The starting design was an 86-residue helical minibinder for which the calculation found no well-defined position on its target, a PLAT domain-containing protein from Actinomycetes. Nothing was assayed: all structures and effects on binding were predicted by a model.

Target sequence: MSWGHVLATHSAQGEQETPERKGAPMDRYEITVETGNIENSGTDANVSITLYGDDGSAGPVRLDDSRDNFENGAIDRFVIDLTPVGRMTSILIGHDNSGNKSGWFLNRVIITDRRETVEFSAYRWLATDENDGKTEVRLARLHD

Starting binder sequence: SLEAEVIRLNRTVGQSKAFIQYLQDRIAEIKAEGGESKLQKALIAFLKKRIVQAKKKFVKKKKELQKAAAKYLAAGGNLEVVLNNN

Folding the sequences together gives this model.
Amino acid sequence: MSWGHVLATHSAQGEQETPERKGAPMDRYEITVETGNIENSGTDANVSITLYGDDGSAGPVRLDDSRDNFENGAIDRFVIDLTPVGRMTSILIGHDNSGNKSGWFLNRVIITDRRETVEFSAYRWLATDENDGKTEVRLARLHD
Amino acid sequence: SLEAEVIRLNRTVGQSKAFIQYLQDRIAEIKAEGGESKLQKALIAFLKKRIVQAKKKFVKKKKELQKAAAKYLAAGGNLEVVLNNN
């Protein structure tokens, strides 16, 4: 009913009630995307990500801000509020192959939420004229 | 044209070679940090598998270039001009 930031707590007295965060629709995810440093690794294409975990999925969401993202050798950090996915198990990341420089060499993605920090390693081109021609890839967490 | 095809394939072979070298350099960087964590070992194993796959593709692309270069040479082409990929 009322969205309070409440919160407050379970306590020995039991009169704390700040359930604002309980059942909140969003968690904060810090998503760090590392573009490779091979010649022409960067992309002008629109990049999107979907997160998957034990409790569900969130996305696709566009990774963009006011800066020129995904340049050669870049490390781009995005802070995004998403529906919680629980323990992160995999991601789907890719681009729409738009723009003049559409191919993209992705090293890895590192995602931190309130519970954990997880690495998802690619080290591959996402380009129509490289590898399997895919511009999108599903990546499992690197280690349990 | 035959010339354009050789140039395209030569670029592709060069890109495959650079990709393999990049992954090897990344492994060397991880080992130089001196850690033996499970995460580092997993990343090295991941990269080694990637390198095996890339080397197979590199060999295939070199064979494609060889065929295109032979056709271009037979048609009177100058391979020295089109194979400069450094």

## Step 1: R50D

Arg50, on binder helix 2, had no assignable contacts and was replaced by aspartate. The variant ranked lower, so the starting design remained the current lead. Neither had a reliable pose from which to explain the effect of reversing the charge.

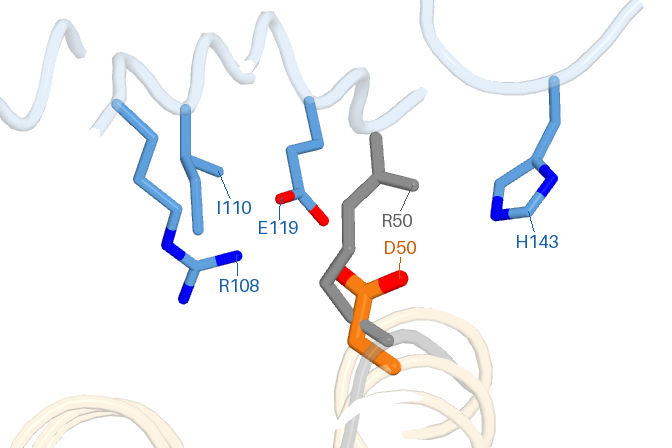
R50D, with the old binder laid onto the new pose, showing the old side chain in gray, the new in orange, and target Arg108, Ile110, Glu119 and His143 in blue. Dashes in these pictures mark polar contacts in a single prediction; the description keeps to bonds found in a majority of the models.

## Step 2: F19Q

Glutamine replaced Phe19 on binder helix 1, whose partners were likewise undefined. The modelled interface improved, and F19Q was carried forward. The binder now took a definite position, with Gln19 against target Phe105. A slimmer, polar side chain probably fitted this site better than a rigid ring.

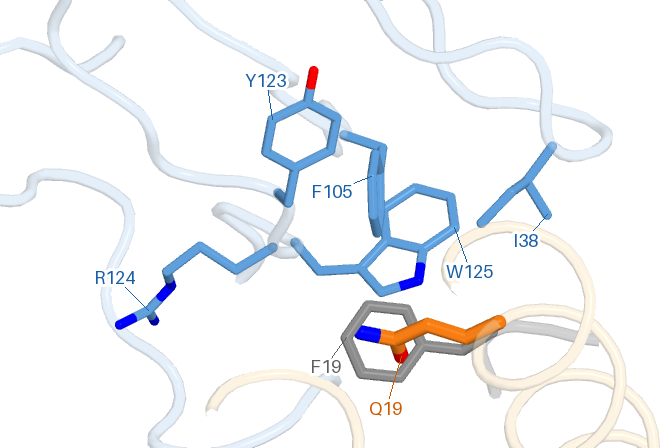
F19Q with target Ile38, Phe105, Tyr123, Arg124 and Trp125.

## Step 3: R26F

Binder Arg26, on helix 1, was mutated to phenylalanine. It had formed a salt bridge with target Glu34 and a hydrogen bond to Tyr123, while lying near the target's like-charged Arg108. The ranking hardly moved, and the mutation was dropped. Phe26 rested on target Tyr123; this packing and relief of repulsion may have offset the lost polar bonds.

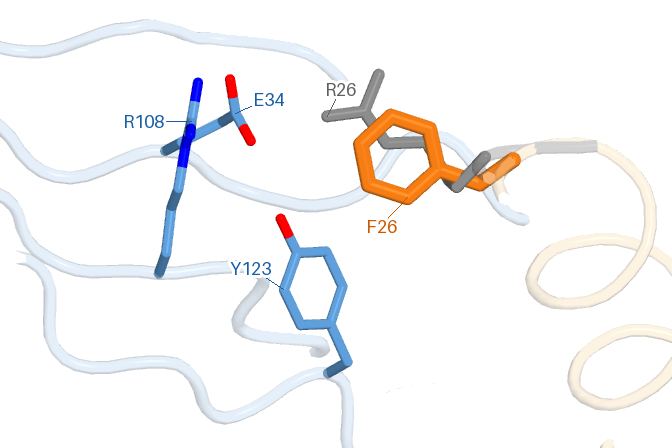
R26F with target Glu34, Arg108 and Tyr123.

## Step 4: K57R

Lys57 on binder helix 2, which touched Asn131 in a target loop, became arginine. The variant was predicted to bind more tightly and became the current lead. Arg57 lay against target Glu130 and formed a salt bridge with it. Since lysine is also positive, the gain probably reflected how arginine's flat end fitted the loop more than charge alone.

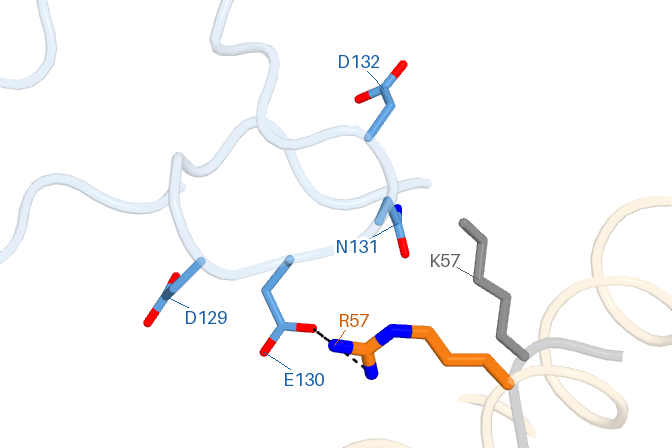
K57R beside target Asp129, Glu130, Asn131 and Asp132.

## Step 5: R50Q

Glutamine was substituted for binder Arg50, which hydrogen-bonded to the target's Ala122 backbone and contacted its Tyr123 and Arg124. Predicted binding was essentially unchanged, and arginine stayed. Gln50 bonded to the backbones of target Ala122 and Tyr123, perhaps compensating for lost packing and the disappearance of binder Arg57's salt bridge.

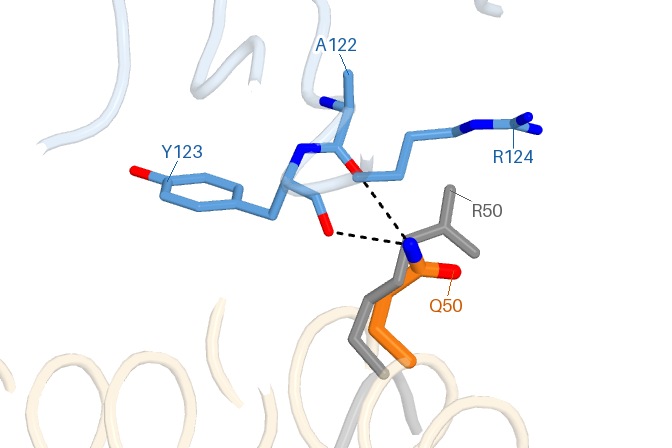
R50Q with target Ala122, Tyr123 and Arg124.

## Step 6: L23H

Leu23 on binder helix 1, resting against target Tyr123, was changed to histidine. The calculation disfavored this mutation, and it was not kept. His23 touched target Phe105 and Tyr123, and both it and binder Arg50 gained hydrogen bonds to the Tyr123 backbone. These additions did not explain the decline, although burying a polar ring among aromatic residues may have been costly.

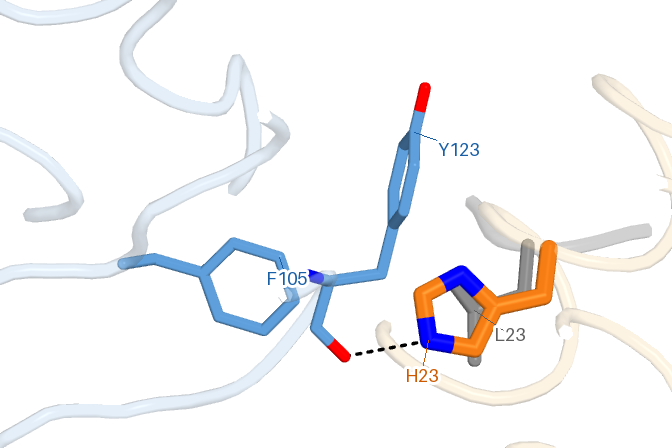
L23H beside target Phe105 and Tyr123.

## Step 7: Y22D

Aspartate replaced Tyr22 on binder helix 1. The tyrosine had spanned target loop residues Gly36, Asn37 and Ile38 and strand residues Phe105 and Asn107, hydrogen-bonding to the Asn37 backbone and to Asn107. The variant ranked far lower and was discarded. The binder could no longer be placed reliably, suggesting that a short, charged group could not replace the ring as an anchor.

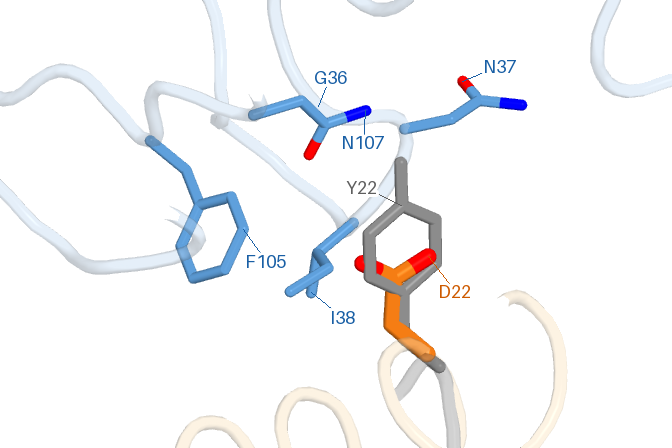
Y22D laid onto the earlier design's pose, with target Gly36, Asn37, Ile38, Phe105 and Asn107.

## Step 8: L23E

Binder Leu23, in contact with target Tyr123, was mutated to glutamate. This was expected to reduce affinity sharply, so leucine was retained. No dependable pose remained. Together with L23H, the result suggested that this site preferred a nonpolar side chain and tolerated a negative charge especially poorly.

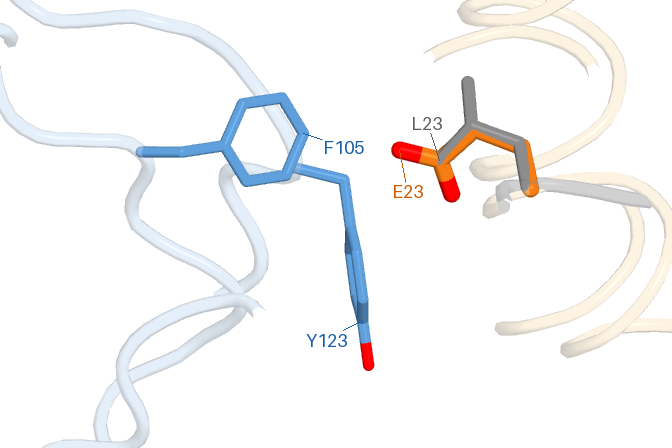
L23E laid onto the earlier design's pose, with target Phe105 and Tyr123.

## Step 9: F46Q

Phe46 on binder helix 2, which covered target Ser121, Ala122 and Tyr123, became glutamine. The modelled interface deteriorated, leaving the current lead in place. Gln46 reached only Ser121, bonding to its side chain and backbone. Those hydrogen bonds apparently did not repay the loss of the ring's broader coverage.

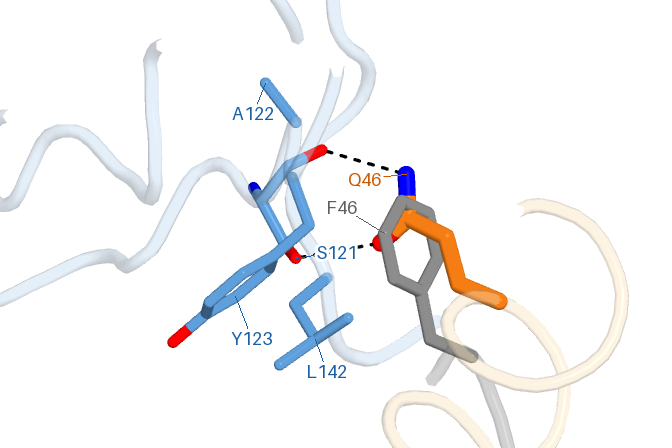
F46Q with target Ser121, Ala122, Tyr123 and Leu142.

## Step 10: E29K

Lysine replaced Glu29, a residue of binder helix 1 with no persistent target contact. The variant ranked about level with the current lead and was not adopted. Lys29 also lacked a steady partner, which probably explained the tolerance to charge reversal, even though binder Phe46 gained contact with target Leu142.

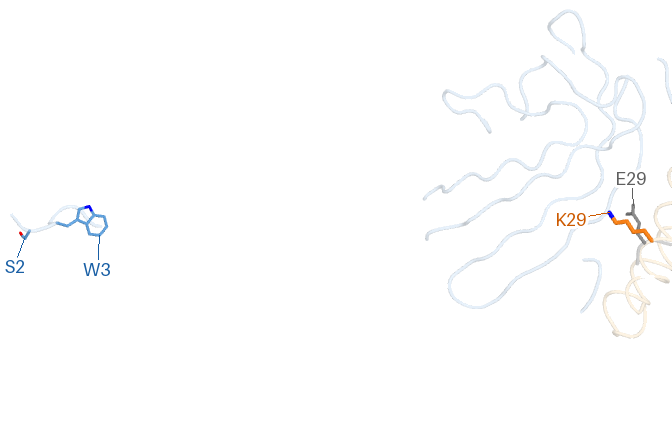
E29K with target Ser2 and Trp3.

## Step 11: Y22I

Binder Tyr22, bridging the target's Gly36–Ile38 loop and its Phe105 and Asn107, was changed to isoleucine. The variant was predicted to bind far more weakly and was set aside. Ile22 touched only target Ile38, and the binder shifted: its Gln19, Ala42 and Phe46 lost contact with target Ile38, Leu142 and Ala122, respectively. Hydrophobicity alone seemed insufficient without tyrosine's reach, flat ring and hydroxyl.

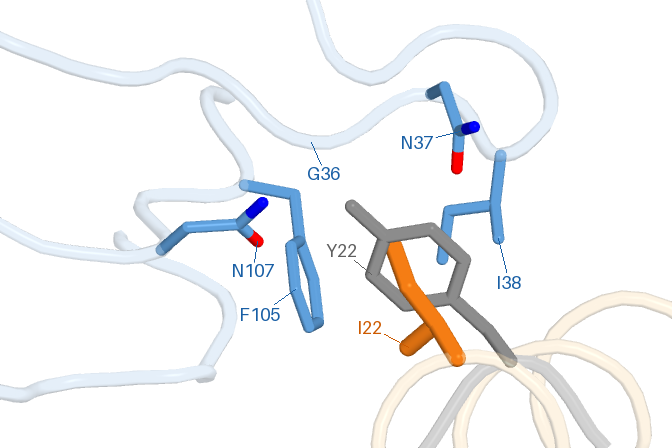
Y22I with target Gly36, Asn37, Ile38, Phe105 and Asn107.

## Step 12: L47F

Leu47 on binder helix 2, another neighbor of target Tyr123, was mutated to phenylalanine. It ranked lower, and leucine stayed. Phe47 still met Tyr123, but contacts along helix 1 rearranged. Binder Gln15 and Gln19 gained hydrogen bonds, whereas Tyr22 lost its bond to the target's Asn37 backbone. The larger ring may have disturbed that anchor indirectly, though these mixed changes gave no clear explanation.

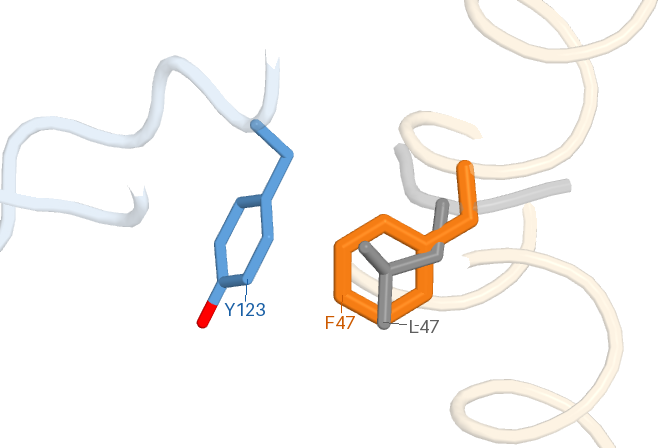
L47F beside target Tyr123.

## Step 13: R57H

Histidine replaced binder Arg57, the salt-bridge partner of target Glu130. The calculation favored this variant, which became the current lead. His57 settled against target Asn131. Binder Gln19 gained a hydrogen bond to that asparagine and Phe46 reached target Leu142, while Gln19 and Arg50 lost packing with target Ile38 and Tyr123, respectively. The salt bridge thus appeared dispensable; a compact, flat, polar group may have fitted the loop better still.

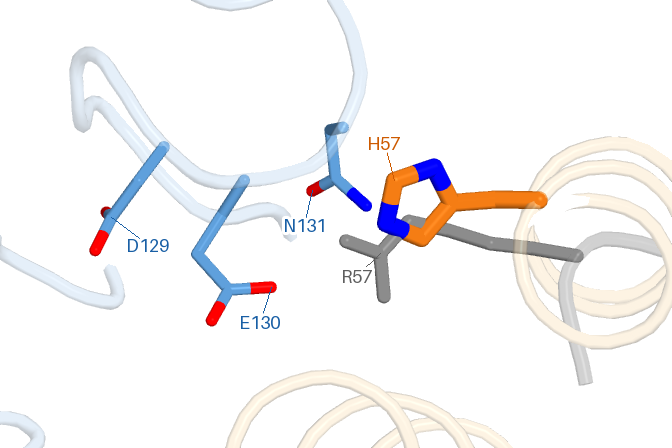
R57H with target Asp129, Glu130 and Asn131.

## Step 14: Q19F

Binder Gln19, which touched target Phe105 and hydrogen-bonded to Asn131, was returned to phenylalanine. The modelled interface deteriorated severely, so glutamine was kept. As in the starting design, the binder with Phe19 had no settled position, probably because the ring was too bulky here and could not supply glutamine's hydrogen bonds.

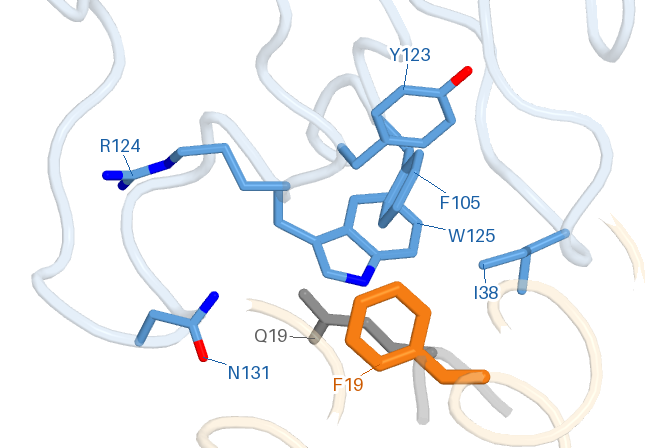
Q19F with target Ile38, Phe105, Tyr123, Arg124, Trp125 and Asn131.

## Step 15: Q15Y

Gln15 on binder helix 1, lying against target Trp125 and Glu130, became tyrosine. The mutation was expected to enhance affinity and was incorporated. Tyr15 preserved both contacts and added a hydrogen bond to target Asn40. Its ring likely offered the tryptophan a broader surface while extending a hydroxyl toward the neighboring loop.

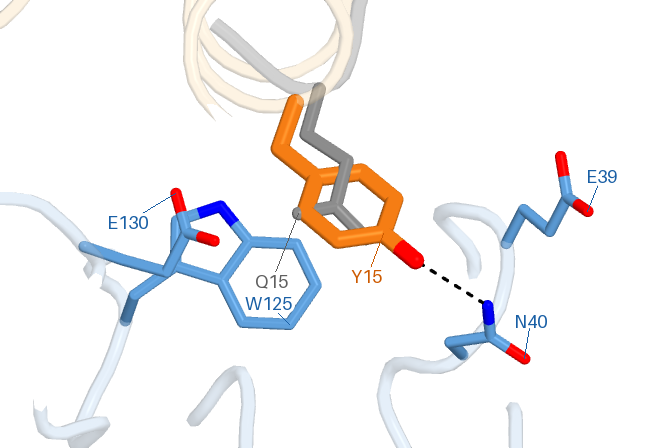
Q15Y with target Glu39, Asn40, Trp125 and Glu130.

## Step 16: A42F

Phenylalanine replaced Ala42 on binder helix 2, which sat against target Leu142 and His143. Weaker binding was predicted, and alanine was retained. Phe42 kept both partners, but binder Leu39 took over from Lys38 against target His143, and binder Gln19 lost a hydrogen bond to the target's Tyr123 backbone. The extra bulk may have nudged the helices out of their preferred seating.

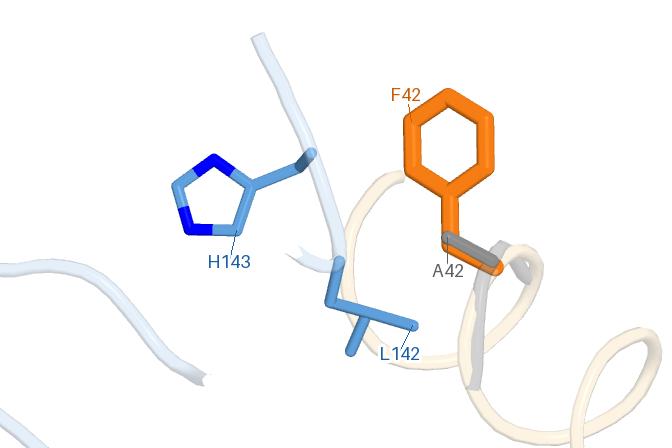
A42F beside target Leu142 and His143.

## The final design

The best design carried Q15Y, F19Q and K57H, the last reached by way of arginine. It ranked far higher than the start, and its interface was predicted with confidence.

Final binder sequence: SLEAEVIRLNRTVGYSKAQIQYLQDRIAEIKAEGGESKLQKALIAFLKKRIVQAKKHFVKKKKELQKAAAKYLAAGGNLEVVLNNN

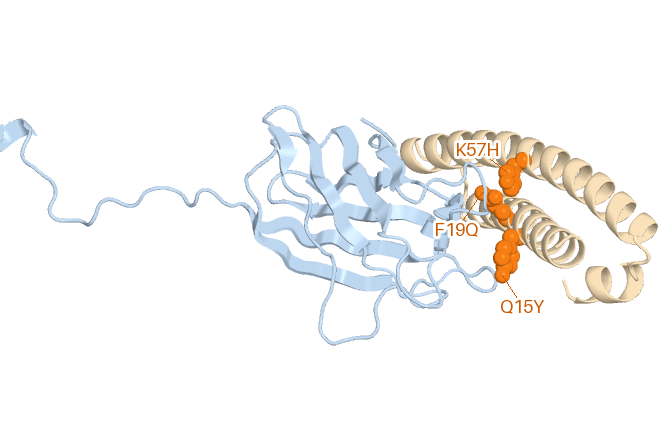
The whole final complex, with the target in pale blue, the binder in pale orange and side chains differing from the start as orange spheres.

The predictions favored two helices covering the target's aromatic strand residues Phe105, Tyr123 and Trp125, with hydrogen bonds to the surrounding loops. On binder helix 1, this meant tyrosines at positions 15 and 22, each combining packing with hydrogen bonding, and a slender amide at 19 that bonded to target Asn131 and the Tyr123 backbone. Binder Leu23, Leu43, Phe46 and Leu47 supplied nonpolar cover around target Tyr123. Helix 2 was best served by a small residue at 42, arginine or glutamine at 50 to bond to the target backbone, and histidine at 57 against target Glu130 and Asn131.

The calculation disfavored smaller side chains at binder position 22, phenylalanine at 19, polar replacements at 23 and 46, added bulk at 42 and 47, and, with less structural support, aspartate at 50. The mutations tried at 26 and 29 made little difference. Extra hydrogen bonds were not favored when they came at the expense of well-fitted nonpolar side chains.